The target was the chaperone NapD from Alphaproteobacteria.

Target sequence: MNSSVHIASLVVQCRPEKLGQVQTAIAAEPGTEIHAADPAGKLVVVVETATEGAITDLSFRLGHTDGVLSCNLVYHAVDDGEAAPFQGSSA

Starting minibinder sequence: SKSKKELLKELSEEVFAMALTLRALLKRGKKIKAKSIAAKPFTEDPKELLKILNFFLKVLEKAIKAGEPNVKEIKEMYEKVKKRKELVEELAKN

Predicted structure:
Amino acid sequence: MNSSVHIASLVVQCRPEKLGQVQTAIAAEPGTEIHAADPAGKLVVVVETATEGAITDLSFRLGHTDGVLSCNLVYHAVDDGEAAPFQGSSA
Amino acid sequence: SKSKKELLKELSEEVFAMALTLRALLKRGKKIKAKSIAAKPFTEDPKELLKILNFFLKVLEKAIKAGEPNVKEIKEMYEKVKKRKELVEELAKN
Repeated sequence: MNSSVHIASLVVQCRPEKLGQVQTAIAAEPGTEIHAADPAGKLVVVVETATEGAITDLSFRLGHTDGVLSCNLVYHAVDDGEAAPFQGSSA
Repeated sequence: SKSKKELLKELSEEVFAMALTLRALLKRGKKIKAKSIAAKPFTEDPKELLKILNFFLKVLEKAIKAGEPNVKEIKEMYEKVKKRKELVEELAKN
């Protein structure tokens, strides 16, 4: 697991009165950053993981967190930053 | 059945989330500045949303021209944003 990184953005909707509890639950997950939270209970979370499976597991956990109404994976990208695996290979 | 206002709300959430994903990719790729994507979140005004979508398309075009890594992902996002712009234009007509 050297330099390959999975990047995902999740939109989380929670009950507004549970916003603090949900933020705490997200902060306990490694590799997450909360980029927006509004008083209506919307959160946008960016996560960086070593595997695609970790994104799926996180989305499932957040969707089953008390106070969370939905957790949707909006976008998933892979940054393969291994040392120059190809330098414009000559054909 | 959802009102046009509710549809615009859902579209703005999706556009904002996609913009943050692009921002993270551009920060890692370092070919163009990601700051310029920081848009007003969660607008329900179709004219404001169109301004955001048009700006988003311009940033995506710059990223493609600059040779950002993950160009396949960026091109796919471009097509999604373009379709969302068309939908907002239809909703704005009444």

All structures and changes in binding were predicted computationally, and none was measured experimentally.

## Design 1: K9→R

In the starting binder, the first reference, K9 of helix 1 lay near the like-charged target K42. K9→R was predicted to be a large gain for binding and became the reference. R9 made no stable target contact, while binder M77 gained a backbone hydrogen bond to target Y75. Repulsion may have eased, but arginine is also positive, and the contacts explain the gain only partly.

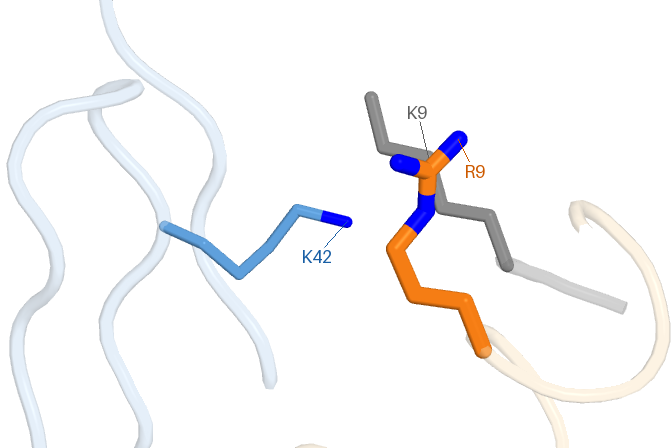
K9→R beside target K42, with the old side chain gray, the new one orange and target residues blue. These views use one predicted model apiece and draw its polar contacts as dashes; only those that persist from model to model count as bonds in the text.

## Design 2: F16→I + L20→A

In helix 1, F16 lay against target H35, A36 and V44, and L20 against target H35, V44 and V46. With both changes in place, the target was predicted to be engaged far better than by the reference, and both were carried forward. I16 retained only target V44, and A20 only target H35. Binder T21 gained a backbone hydrogen bond to target S9 and binder A39 reached target H35 and A36, although some other contacts disappeared. Smaller side chains may have let the helix sit closer, but neither change was tested alone.

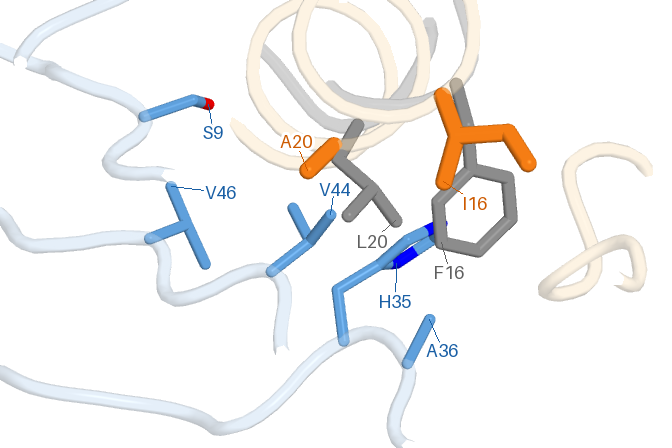
F16→I + L20→A with target S9, H35, A36, V44 and V46.

## Design 3: A20→D

Binder A20 rested on target H35. A20→D left the predicted hold on the target far looser than that of the reference and was discarded. No reliable binding arrangement emerged. Aspartate was probably costly to bury near target V44 and V46, which leucine had contacted from this position.

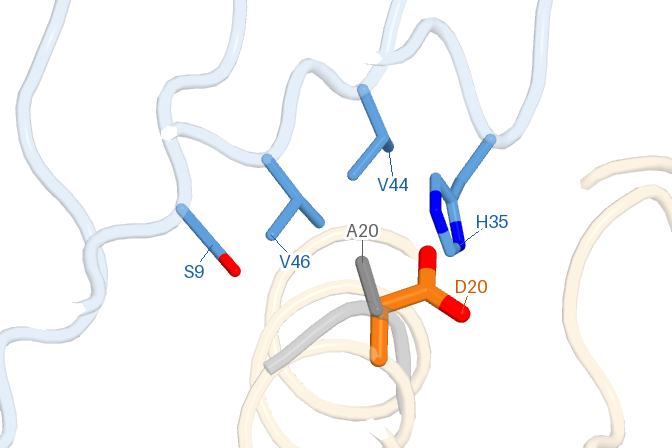
A20→D with target S9, H35, V44 and V46.

## Design 4: P69→M

P69, in a binder loop, only grazed target A83. For P69→M, the computed verdict was no appreciable difference, and proline was retained. M69 brushed target D79, A83 and A84, suggesting a site too peripheral to reward a longer hydrophobic side chain.

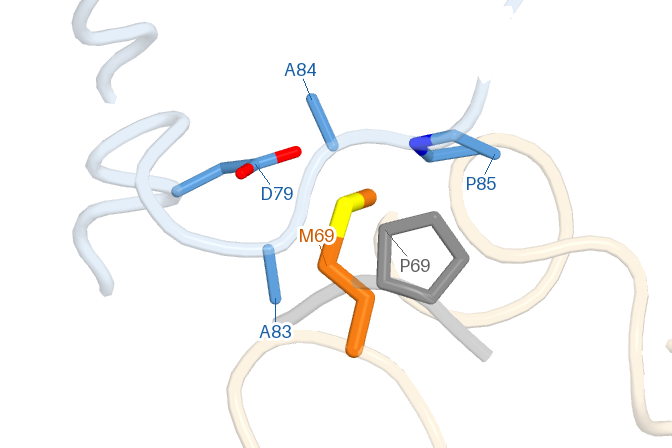
P69→M with target D79, A83, A84 and P85.

## Design 5: I16→V

Binder I16 contacted target V44. I16→V was predicted to be essentially neutral for binding, and the reference stood. Valine preserved the contact, so the extra carbon of isoleucine appeared dispensable.

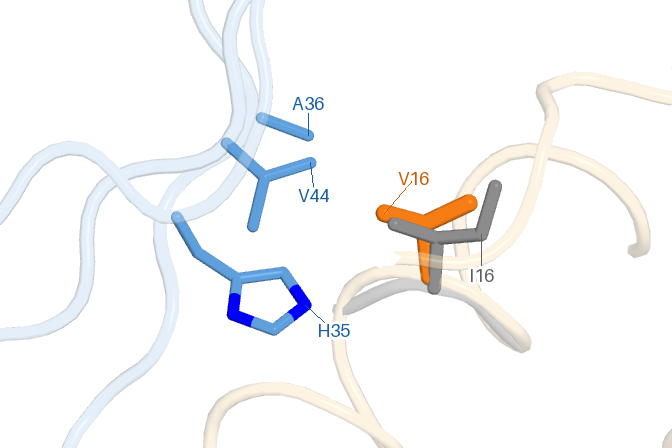
I16→V with target H35, A36 and V44.

## Design 6: T21→W

T21 of helix 1 formed side-chain and backbone hydrogen bonds with target S9 and lay against target Y75. With T21→W in place, modelled engagement was worse than with the reference, and the change was dropped. W21 lay across target Y75, H76 and A77 without the bonds to S9, and binder E14 shifted from target V74 to Y75. The bulky indole probably disturbed the seating of the helix.

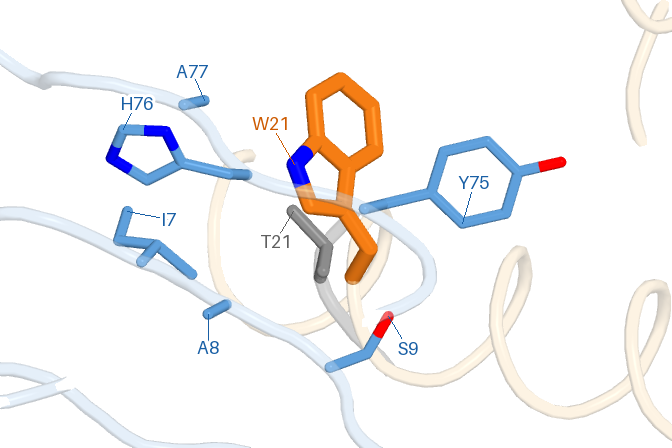
T21→W with target I7, A8, S9, Y75, H76 and A77.

## Design 7: F42→R

The binder loop residue F42 nestled against target D38, K42 and V44. F42→R left the binder with a far looser predicted hold than the reference and was rejected. The complex could not be modelled with confidence. Loss of aromatic packing and a new positive charge near target K42 may both have contributed.

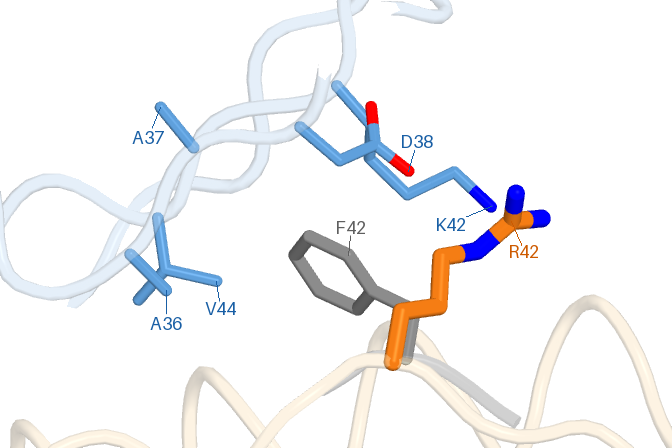
F42→R, superposed on the pose of the earlier design, with target A36, A37, D38, K42 and V44.

## Design 8: E13→M + T21→S

In helix 1, E13 touched target V11 and formed a salt bridge with target K42, while T21 engaged target S9 and Y75. The computed verdict on E13→M + T21→S was far worse than the reference, and neither change was kept. The binder found no dependable placement. Methionine removed a charge and serine removed a methyl group that may have aided packing, but their effects could not be separated.

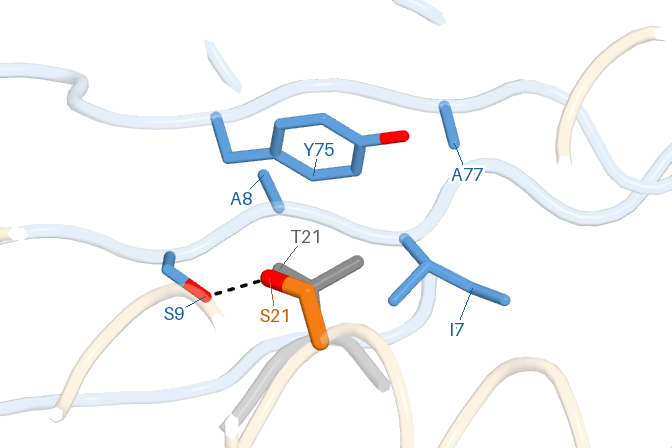
T21→S with target I7, A8, S9, Y75 and A77.

## Design 9: A39→H

A39, in a binder loop, contacted target H35 and A36. A39→H was predicted to matter little for binding and was not adopted. H39 only skimmed target H35, while binder E73 gained contact with target V78. The original alanine contacts therefore seemed minor or replaceable.

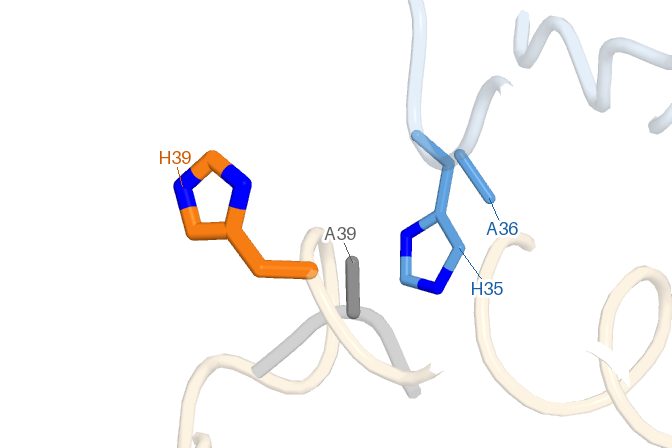
A39→H with target H35 and A36.

## Design 10: R28→I

R28 of helix 1 lay against target V5 and formed salt bridges with target E48 and D79. With R28→I in place, the target was predicted to be engaged about as well as by the reference, which was retained. I28 contacted target I7 and D79, and binder L25 reached target A77. Nonpolar packing may have offset the lost salt bridges, which often contribute little when exposed to water.

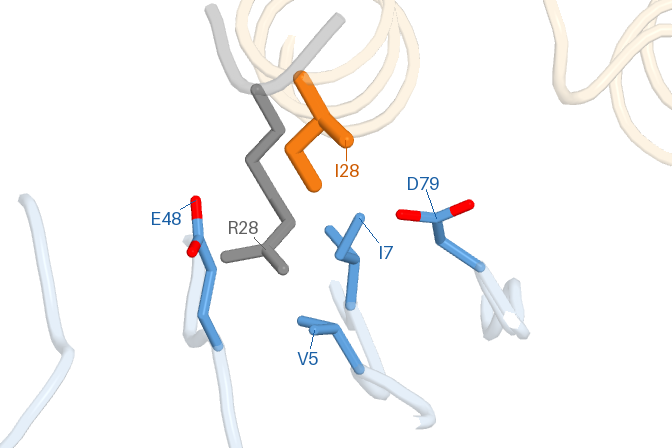
R28→I with target V5, I7, E48 and D79.

## Design 11: A17→L

A17 of helix 1 touched target V74 and made a backbone hydrogen bond with target S9. A17→L left the modelled grip far looser than that of the reference and was discarded. No well-defined complex resulted, plausibly because leucine needed more room than was available where the helix approached the target strands.

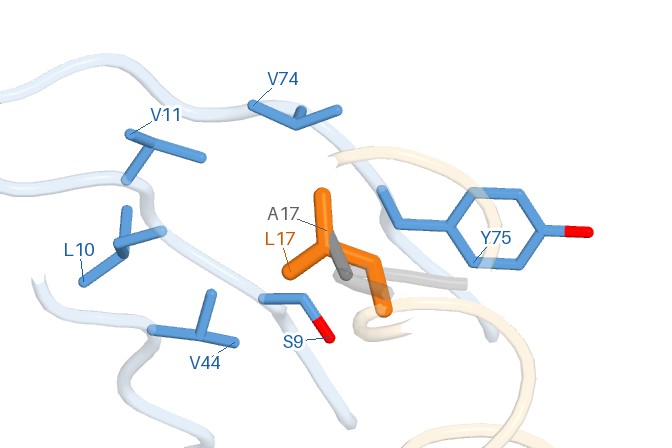
A17→L with target S9, L10, V11, V44, V74 and Y75.

## Design 12: F42→L

Binder F42 spanned target D38, K42 and V44. For F42→L, the prediction was weaker binding than the reference, so phenylalanine stayed. L42 reached only target K42, and binder A39 lost contact with target A36. Hydrophobicity alone apparently could not replace the broad aromatic ring.

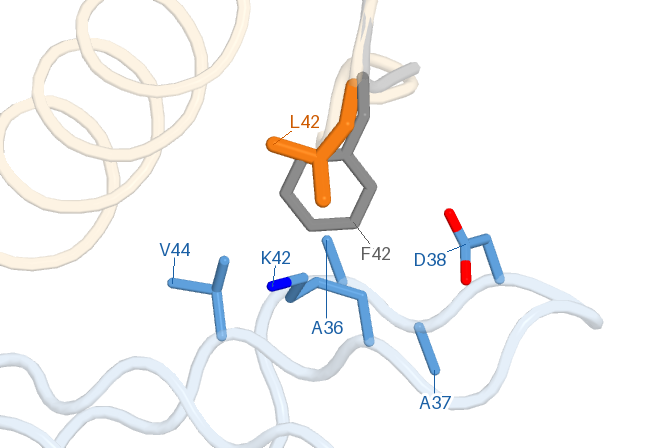
F42→L with target A36, A37, D38, K42 and V44.

## Design 13: E13→A

Binder E13 contacted target V11 and paired with the charge of target K42. E13→A was neither a clear gain nor a clear loss for predicted binding and was not kept. A13 still touched target V11, so the salt bridge appeared unnecessary. By inference, the loss in design 8 arose from the methionine, the serine or their combination, more than from removing the charge.

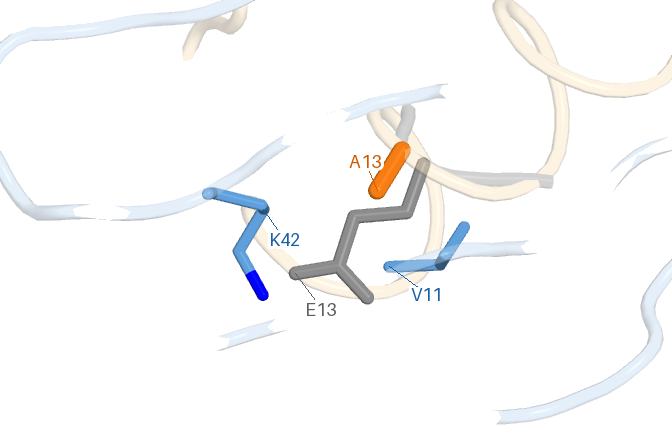
E13→A with target V11 and K42.

## Design 14: E73→A

E73 of helix 3 rested against target A77. With E73→A in place, computed engagement roughly matched the reference, which remained unchanged. A73 made only glancing contact with target Y75, A77 and V78, suggesting that the glutamate had contributed little.

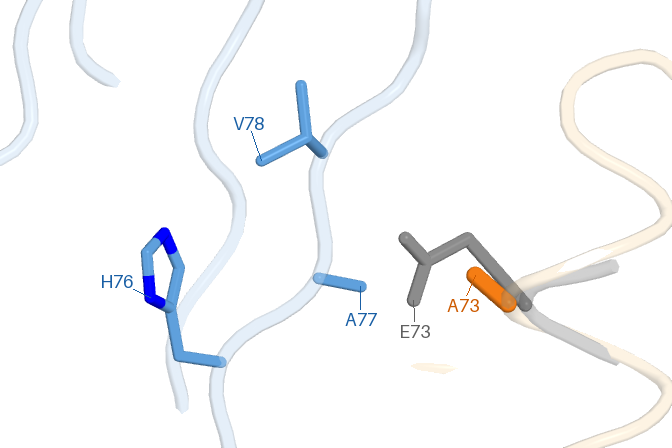
E73→A with target H76, A77 and V78.

## Design 15: A17→E + A39→L

Binder A17 engaged target S9 and V74, and binder A39 touched target H35 and A36. A17→E + A39→L left the expected hold far looser than that of the reference, and both were dropped. No trustworthy binding mode was found. Designs 9 and 11 point to crowding at position 17 as the likelier cause, although neither change was isolated.

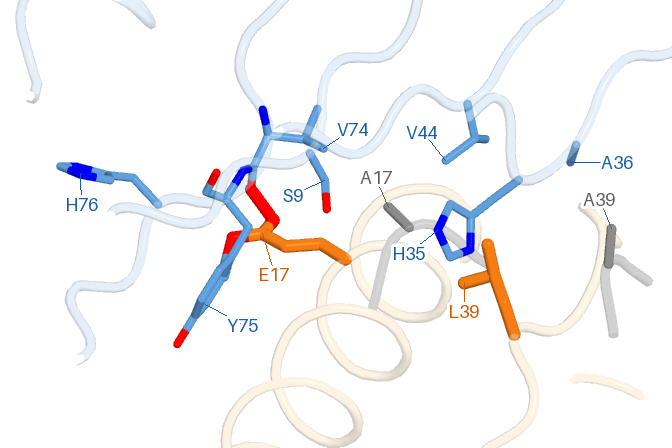
A17→E + A39→L with target S9, H35, A36, V44, V74, Y75 and H76.

## Design 16: T21→V

Binder T21 was hydrogen-bonded to target S9 and contacted target Y75. For T21→V, the computed verdict was better binding, and this design became the reference. V21 gave up the hydrogen bonds but fitted against target I7, A8, S9 and Y75. Binder A17 also reached target V44, and binder E73 gained a hydrogen bond to the backbone of target V78. Valine keeps the shape of threonine with a methyl in place of the hydroxyl, which probably suited this largely nonpolar site without the bulk of tryptophan.

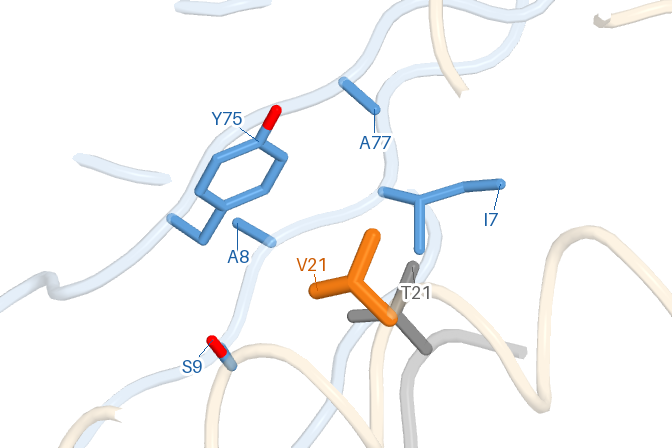
T21→V with target I7, A8, S9, Y75 and A77.

## Design 17: E14→Y + A17→Y

In helix 1, E14 touched target V74, while A17 engaged target S9, V44 and V74. E14→Y + A17→Y was predicted to be a large loss for binding against the new reference and was rejected. Y14 had no persistent target contact, whereas Y17 kept the interactions of alanine and added target V11. The contacts did not readily explain so large a loss. Crowding at position 17 would fit the earlier designs, but a contribution from Y14 could not be excluded.

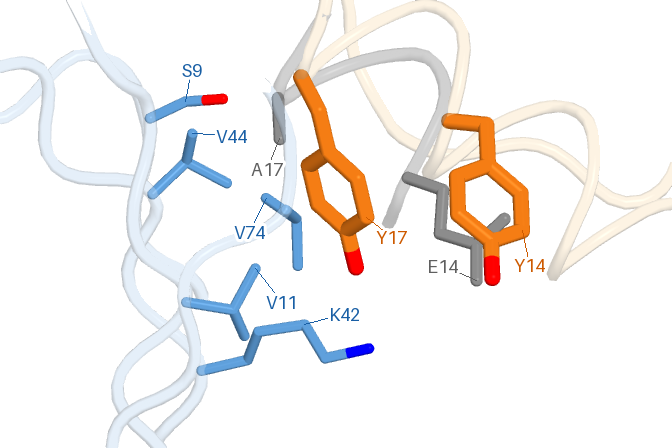
E14→Y + A17→Y with target S9, V11, K42, V44 and V74.

## Design 18: R23→H

R23 of helix 1 lightly brushed target E33 and H35. With R23→H in place, the target was predicted to be engaged about as well as by the reference, and arginine was retained. H23 settled against target H35, a contact that apparently added little.

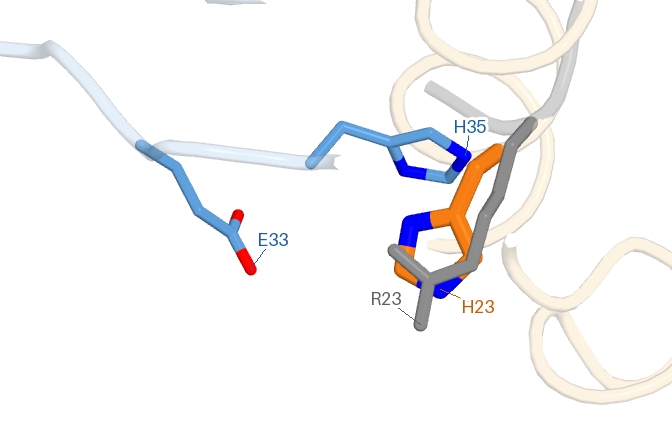
R23→H with target E33 and H35.

## Final design and target preferences

Design 16 was the best overall. It carried K9→R + F16→I + L20→A + T21→V and was predicted to bind far better than the starting binder, with a confidently modelled interface.

Final sequence: SKSKKELLRELSEEVIAMAAVLRALLKRGKKIKAKSIAAKPFTEDPKELLKILNFFLKVLEKAIKAGEPNVKEIKEMYEKVKKRKELVEELAKN

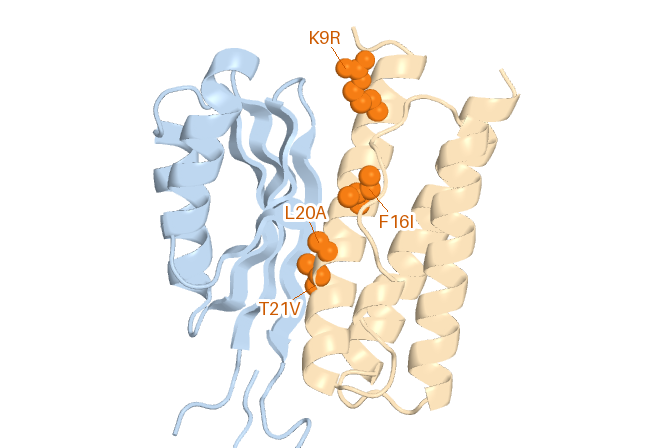
The final complex, with the target pale blue, the binder pale orange and side chains that differ from the start shown as orange spheres.

The predictions favored a binder that laid helix 1 closely against the target strands, using compact nonpolar side chains at the center. These were alanine at position 17 against target S9, V44 and V74, alanine at 20 against target H35, and valine at 21 against target I7, A8, S9 and Y75. Isoleucine or valine served at position 16, although the benefit of smaller residues at 16 and 20 was established only jointly. Beside the helix, phenylalanine was preferred at position 42 to cover target D38, K42 and V44. Arginine was favored over lysine at position 9 despite making no stable contact.

Binder M18, M77 and K80 also contacted target Y75, but were never varied. Positions 13, 23, 28, 39, 69 and 73 each tolerated a single change, even where a salt bridge was removed. The predictions argued against enlarging position 17, placing aspartate at 20 or tryptophan at 21, and exchanging the aromatic ring at 42 for leucine or, especially, arginine.